Reading a mixed greasy and charged site, one replacement at a time

The chemical problem here is a surface that wants two things at once. Target helices present greasy side chains (valine, leucine, phenylalanine), and around them sit acids, with a few lysines and arginines nearby. A binder has to cover the greasy part snugly while setting the right charge opposite each charged neighbor. Too much polarity wastes the greasy surface; too much bulk may not fit.

The target is a helix-turn-helix DNA-binding domain protein from Fromanvirus, and the sequence shown may be a single domain of it. The binder is a nanobody, which reaches its target mainly through three loops, CDR1, CDR2 and CDR3, held up by a framework. All structures and binding outcomes here are computed; none has been measured.

Target sequence: MKVEKDVYGGWTIEMVWGDDLQGGPVTLTVRPTDPDNPPRGGISQTVLREINFTEAASSVRTVSSLYEGWEETLRSLSESSRLTDDYLTVLSAVYSDFTSKGGKKPLEHLQEITGKSNAAVKSHLWQATRRGLLARSPGRRSGSLTAKGEGILFELKLDK
Starting binder: QVQLVESGGGLVQAGGSLRLSCAASRRTSDDAVFAWFRQAPGKEREFVAKIYWDTGRTTYGDSVKGRFTISRDNAEYLVYLQMDSLKPEDTAVYYCAAIILIRERGTRYLQNYWGQGTQVTVSS

Predicted complex (target, then binder):
């Protein structure tokens, strides 16, 4: 269970996650920051609009998810013609992060970063699966790194 | 500056057990992932296990799954690696590592740490 707090306009905003950190919060609480001096007019749509669910979700998952922030590394690794385990792991991490956040057209996303054809990106994801780096759900366009892939990704992060 | 120090390495016969410990020089954020890596002579460094501090969720490398257990002691801020059913192939220098999320006013960032390693030798 994770709790994230933010402060806006005299309000304290508390978001609570259950066991599934990949989804949104299960509880949202908005309270006066100073209980003895609540903002006039109460909670407004302006206050609610300022709640940044995207930032809060990213903050909750940052250390628990090694999958974020690899796009520049992927672009760099894509400049080589070699299909290294590092490249395939980072490709798979960007794929998994994009799809876990509800991204549409993950292959196009990878093409934009890598500069490679649709067929090449499909082939590389398949190679990542064959090398035991990526685990994909049958019939779904999603996946996650295996323990081997997560170890490589974790080590790449540690060496930066 | 945080430093990671491993202990508990040594010589053990095949089939035996050993427990490694990893201590941080000071308590850090509960938003941390701690891990064990190992490197045998002439081989590349290999992921062994990791633990998410806040949830206790664990992940293991295929070669050690079912034999090794990573755990934490929240009161002492320690990470352990219990190694059972040891094989000569487990002989390596074992490294503790961590990635820690630091939250400061208006910013957040990741910091990485490596330990110096502890030798584990499994005799046949």
């Amino acid at each position: 269970m994770k709790v994230e707090k933010d402060v806006y306009g005299g309000w304290t905003i508390e978001m609570v996650w259950g066991d599934d950190l990949q989804g949104g919060p299960v509880t949202l609480t908005v309270r006066p920051t100073d209980p003895d001096n609540p903002p006039r007019g109460g909670i407004s749509q302006t206050v609610l609009r300022e709640i940044n669910f995207t930032e809060a979700a990213s903050s909750v998952r940052t250390v628990s998810s090694l999958y974020e922030g690899w796009e520049e590394t992927l672009r760099s690794l894509s400049e080589s013609s070699r299909l290294t385990d590092d490249y395939l792991t980072v490709l798979s991490a960007v794929y998994s992060d994009f799809t876990s956040k509800g991204g549409k057209k993950p292959l196009e996303h990878l093409q934009e970063i890598t500069g490679k054809s649709n067929a090449a990106v499909k082939s590389h994801l398949w190679q990542a699966t064959r090398r035991g780096l990526l685990a994909r759900s049958p019939g779904r366009r999603s996946g996650s790194l295996t323990a081997k892939g997560e170890g490589i990704l974790f080590e790449l992060k540690l060496d930066k | 500056q945080v430093q990671l120090v491993e202990s508990g390495g040594g010589l053990v016969q095949a089939g035996g057990s050993l427990r490694l410990s990893c201590a941080a020089s000071r308590r850090t954020s509960d938003d941390a992932v701690f891990a064990w890596f190992r490197q045998a002579p002439g081989k590349e460094r290999e992921f062994v296990a990791k633990i998410y501090w806040d949830t206790g969720r664990t992940t293991y490398g295929d070669s050690v799954k079912g034999r090794f257990t990573i755990s934490r002691d929240n009161a002492e801020y320690l990470v352990y690696l219990q190694m059972d059913s040891l094989k000569p192939e487990d002989t390596a220098v074992y490294y503790c590592a961590a990635i820690i999320l630091i939250r400061e006013r208006g910013t957040r960032y990741l910091q990485n740490y490596w330990g110096q390693g502890t030798q584990v030798t499994v005799s046949s």

Numbering runs sequentially along each chain, so it may differ from standard antibody schemes. In the starting model, binder D31 and D54 pair with target K2, binder K50 with target E150, and binder R45 with target E155 and D159. Binder I99 sits against target F154, K157 and L158. Each round tries replacements on the template, the best design so far, and a variant becomes the new template only if it is predicted to bind better.

1. Does D54G weaken or strengthen binding to the target? Binder D54, in CDR2, forms a salt bridge with target K2. The prediction is that it weakens, so the template stays. The variant's pose is too uncertain to read new contacts from. A likely reason is charge: glycine has no side chain to offer the lysine.

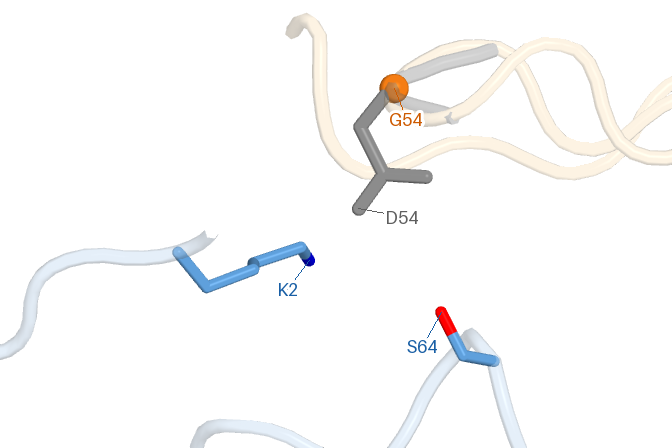
Close-up of D54G laid onto the earlier design's pose, with the old side chain in gray, the new one in orange and target residues K2 and S64 in blue. Only one of the repeated predictions is pictured each time, with dashes for its possible hydrogen bonds; the description keeps to bonds found in a majority of the models.

2. Would ordering A32V give me a better binder than I have now? Binder A32, in CDR1, lies at the edge of the contact, only just reaching target V63. No, a worse binder is expected, and the template is kept. The model gives no trustworthy placement for V32. Valine is greasy, as is its neighbor V63, so the contacts alone don't explain the loss.

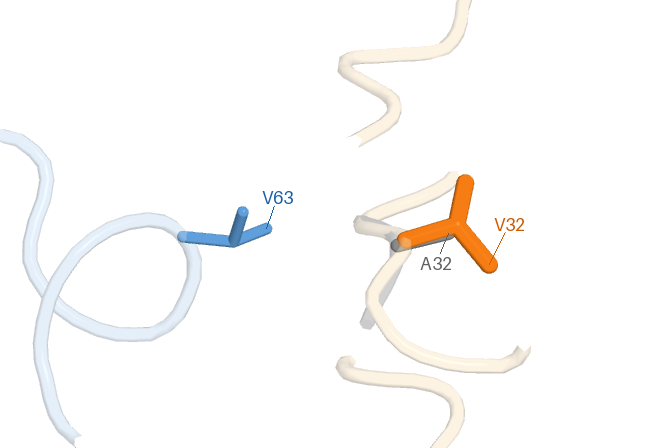
Close-up of A32V laid onto the earlier design's pose, with target residue V63.

3. Would the K50R, R103H variant outcompete the running best for the target? Binder K50, in CDR2, pairs with target E150. Binder R103, in CDR3, pairs with target E4 and hydrogen-bonds to target S59. No, plausibly it would lose, so neither replacement is carried forward. The new contacts can't be read with confidence. Arginine keeps the positive charge at 50, whereas histidine is often uncharged, so weaker pairing at 103 may contribute; the round can't separate the two.

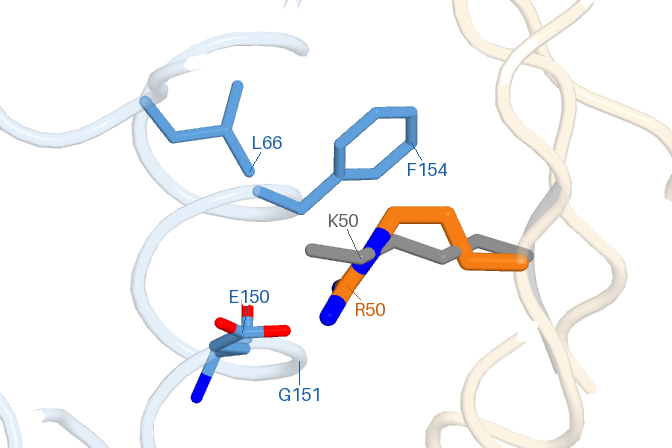
Close-up of K50R laid onto the earlier design's pose, with target residues L66, E150, G151 and F154.

4. I only have budget for variants that improve binding. Does Y52E, N112S qualify? Binder Y52, in CDR2, rests on target S64. Binder N112, in CDR3, hydrogen-bonds to the backbone of target K157 and L158 and also touches L158's side chain. It qualifies; predicted binding goes up, and the pair becomes the new template. E52 now lies against target V63, while S112 keeps the backbone bond to K157 and its contact with L158. The pose shifts, and binder L110 trades target T62 for S65 and K157. Serine's smaller size may ease the fit, but the credit can't be divided between the two replacements.

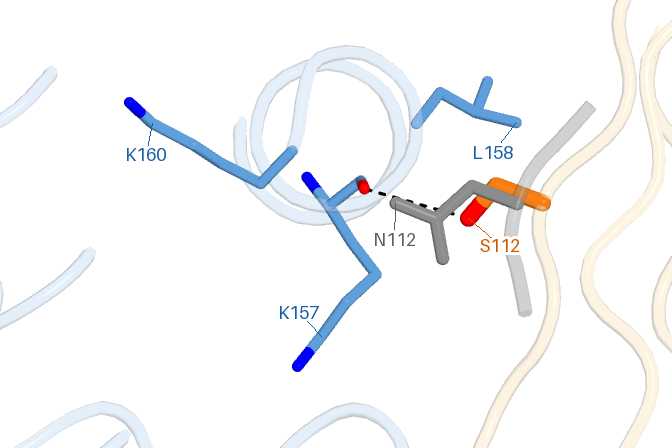
Close-up of N112S, with target residues K157, L158 and K160.

5. Can A97V be regarded as beneficial for engagement of the target? Binder A97, in CDR3, sits against target L158. No, it is predicted to be detrimental, and the template holds. V97 makes no lasting contact of its own. The pose shifts: binder I99 loses target K157 and L158, while binder D30 picks up target M1. Perhaps there is little spare room at 97, so even valine's modest extra bulk disturbs its neighbors.

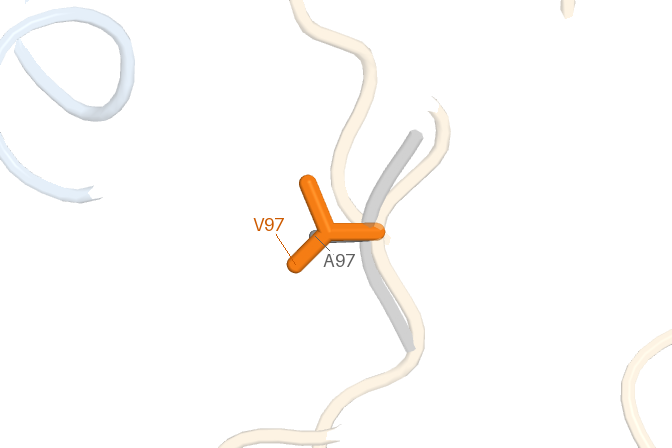
Close-up of A97V, with the old binder laid onto the new pose; no target residue is close enough to be drawn.

6. Statement: K50Y would impair recognition of the target. True? Binder K50 pairs with target E150. Not true; recognition is predicted to improve, and Y50 joins the template. The tyrosine touches target V63, E150 and F154 and hydrogen-bonds to E150. Nearby, binder F47 gains target A147 and T55 gains L21, though A35 and F37 lose F154 and binder R57 comes close to target R61, a like charge. Tyrosine plausibly suits this spot because it offers an aromatic face to greasy neighbors and a hydroxyl for the acid.

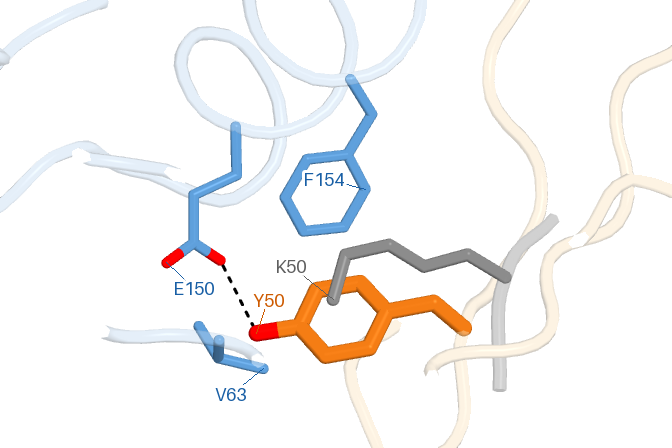
Close-up of K50Y, with target residues V63, E150 and F154.

7. Does D54G weaken or strengthen binding to the target, now that the template has changed? Binder D54 still pairs with target K2 and also rests on target L21. It weakens, and by a large margin in the prediction, so D54 stays. G54 holds no lasting contact. The pose shifts, costing binder V33 its touch on target T62 and binder E52 its touch on V63. Losing the negative charge opposite K2 is again the likely reason.

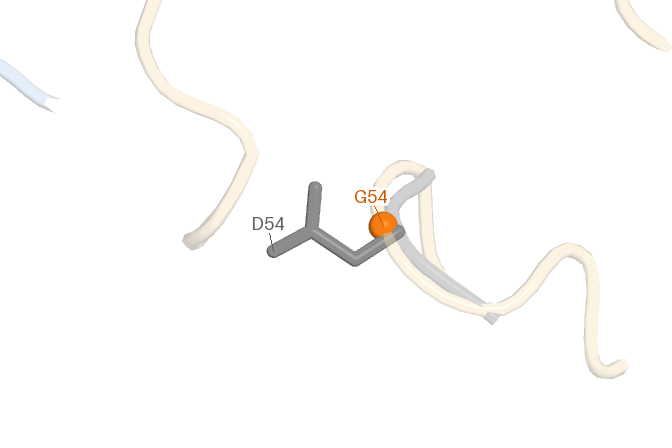
Close-up of D54G, with the old binder laid onto the new pose; no target residue is close enough to be drawn.

8. Would ordering A97L, R108K give me a better binder than I have now? Binder A97 sits against target L158. Binder R108, also in CDR3, hydrogen-bonds to target S65 and pairs with target E68. No, a much worse binder is expected, and the template is untouched. The whole pose is different: L97 now meets target T62, and K108 pairs with target E155. Lysine still finds an acid, so lost charge is not the obvious culprit. Leucine's bulk may be, but the replacements came together.

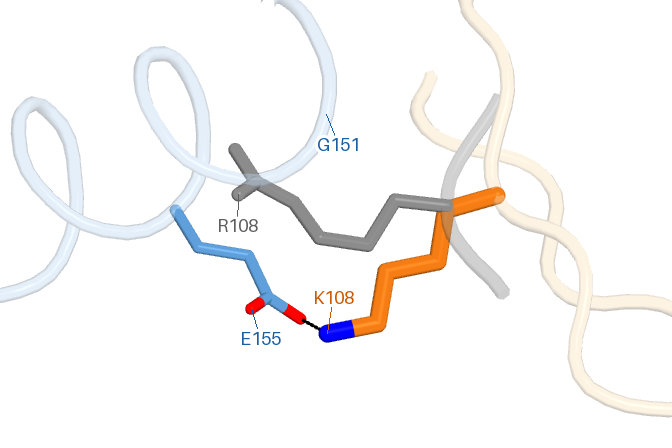
Close-up of R108K, with the old binder laid onto the new pose and target residues G151 and E155.

9. Would the A97F variant outcompete the running best for the target? Binder A97 still has its small contact with target L158. No, plausibly it would lose, and badly, so alanine remains. The model can't place F97 with any assurance. Size is the simplest inference, since phenylalanine is far larger than alanine.

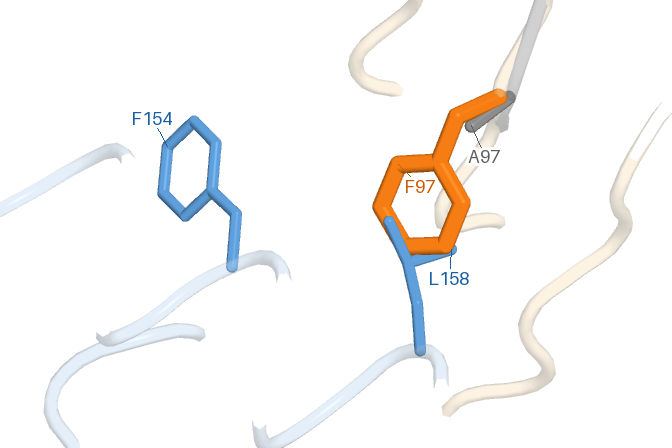
Close-up of A97F laid onto the earlier design's pose, with target residues F154 and L158.

10. I only have budget for variants that improve binding. Does V33A qualify? Binder V33, in CDR1, nestles among target T62, V63 and L66. It doesn't; predicted binding goes down, and V33 is retained. A33 touches target F154 instead. Binder A35 and F37 also gain F154, while F47 loses target A147. Alanine is probably too small to cover the greasy patch that valine fills.

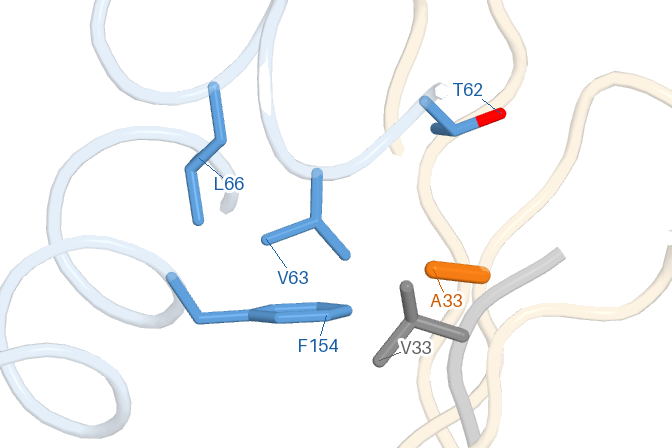
Close-up of V33A, with target residues T62, V63, L66 and F154.

11. Can E52Y be regarded as beneficial for engagement of the target? Binder E52 lies against target V63. No, it is predicted to be strongly detrimental, so the glutamate stays. Y52 still touches V63, but binder F47 loses target A147 and binder W114 loses its hydrogen bond to target D159. Tyrosine's larger size may disturb the neighbors, though the contacts only partly explain so large a drop.

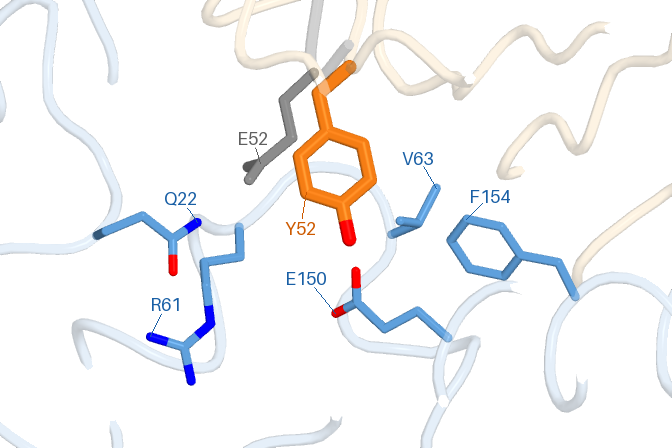
Close-up of E52Y, with target residues Q22, R61, V63, E150 and F154.

12. Statement: I99Q, S112V would impair recognition of the target. True? Binder I99, in CDR3, covers target L66, F154, K157 and L158. Binder S112 hydrogen-bonds to the backbone of target K157 and touches L158. True, recognition would be impaired, severely so by prediction, and the template stands. Neither new side chain can be placed reliably. Both swaps run against the local chemistry, putting a polar group where a greasy one sat and removing a hydroxyl that was bonding. Their shares can't be told apart.

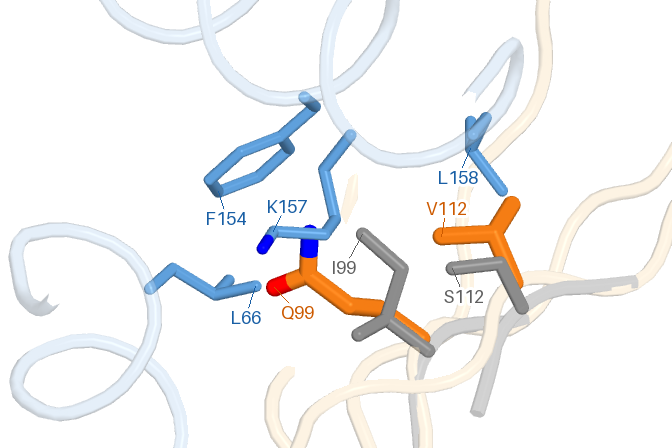
Close-up of I99Q and S112V laid onto the earlier design's pose, with target residues L66, F154, K157 and L158.

13. Does V33L, G56D weaken or strengthen binding to the target? Binder V33 fills the space beside target T62, V63 and L66. Binder G56, in CDR2, only grazes target Q22. It weakens, with a large predicted loss, and neither replacement is kept. L33 reaches target L66 and F154 but gives up T62 and V63, and D56 finds no stable partner. The pose shifts, and binder E52 and T55 lose target V63 and L21. Leucine is as greasy as valine, so its greater size could matter, but G56D may share the blame.

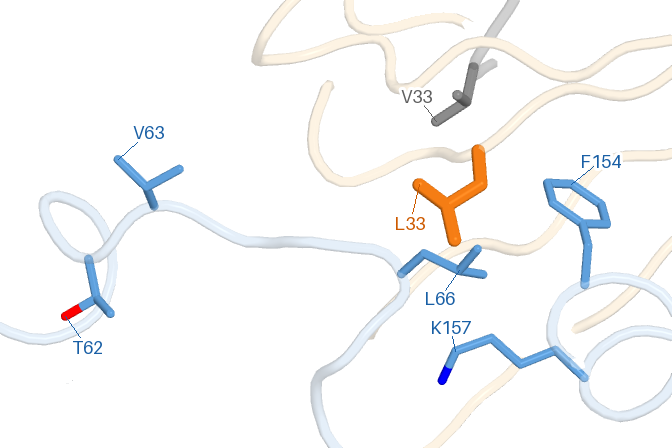
Close-up of V33L, with target residues T62, V63, L66, F154 and K157.

14. Would ordering V33T give me a better binder than I have now? Binder V33 again contacts target T62, V63 and L66. No, a worse binder is predicted, and valine keeps its place. T33 touches only target F154. The pose shifts, binder I99 loses target L66, and R108 loses its hydrogen bond to target S65. Threonine is close to valine in size, so its polar hydroxyl is the likelier problem beside greasy side chains.

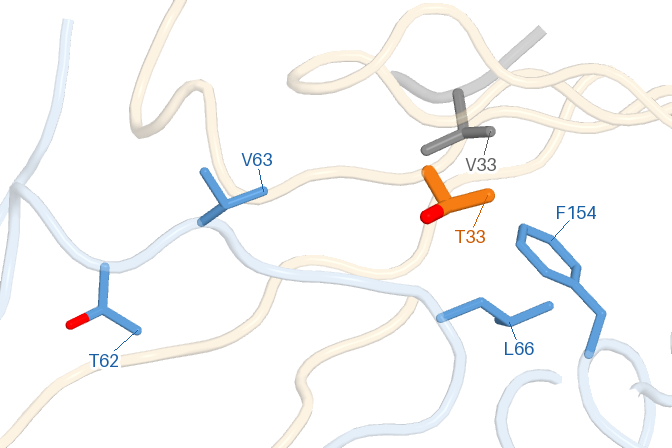
Close-up of V33T, with target residues T62, V63, L66 and F154.

15. Would the Y50N variant outcompete the running best for the target? Binder Y50 touches target V63, E150 and F154 and hydrogen-bonds to E150. No, plausibly it would lose heavily, so the tyrosine stays. N50 only brushes E150 and F154. Binder R57 gains a salt bridge with E150, which evidently doesn't make up for the loss in the model. Asparagine is smaller and has no aromatic ring, a likely reason for the lost coverage.

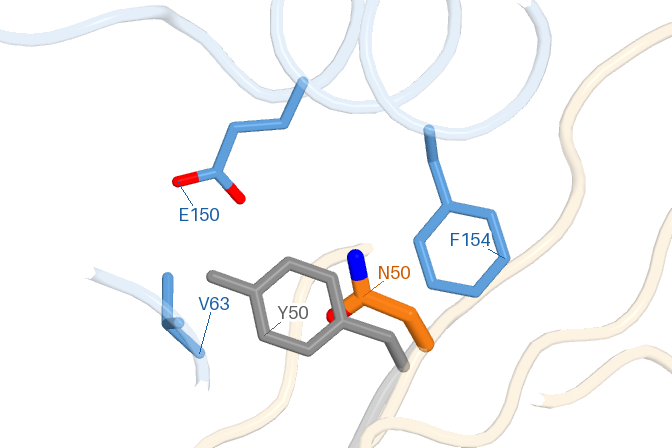
Close-up of Y50N, with target residues V63, E150 and F154.

The overall best is therefore the template from round 6, which carries Y52E, N112S and K50Y. It is predicted to bind far better than the starting design, with moderate confidence in its modelled interface.

Final binder: QVQLVESGGGLVQAGGSLRLSCAASRRTSDDAVFAWFRQAPGKEREFVAYIEWDTGRTTYGDSVKGRFTISRDNAEYLVYLQMDSLKPEDTAVYYCAAIILIRERGTRYLQSYWGQGTQVTVSS

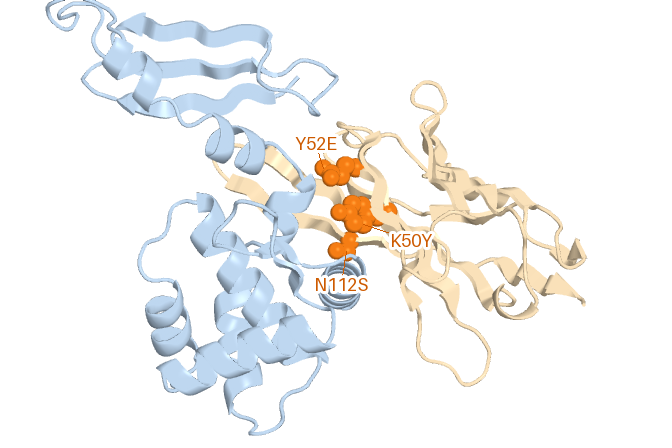
The whole final complex, with the target in pale blue, the binder in pale orange and the side chains that differ from the start as orange spheres.

What does this target want from a binder? The predictions favor an aromatic side chain that can also hydrogen-bond at binder position 50, where tyrosine meets target V63, F154 and E150. They favor valine at 33: alanine and threonine each lose ground alone, and leucine does so alongside G56D. At 97 they favor alanine, as every larger greasy residue tried there does worse, though leucine was tested only with R108K.

Charge needs matching too. An acid at 54, opposite target K2, is supported by two separate tests of glycine. At 52, glutamate is favored over tyrosine in the final setting, although its contacts don't fully say why. Greasy I99 and small, hydrogen-bonding S112 look worth keeping, but they were challenged only together. Binder R45, facing target E155 and D159, looks useful in the model but was never varied.

What the predictions advise against is extra bulk at 97, polarity at 33 and loss of the acid at 54. One open question is binder R57, which sits near the like-charged target R61 and was never replaced.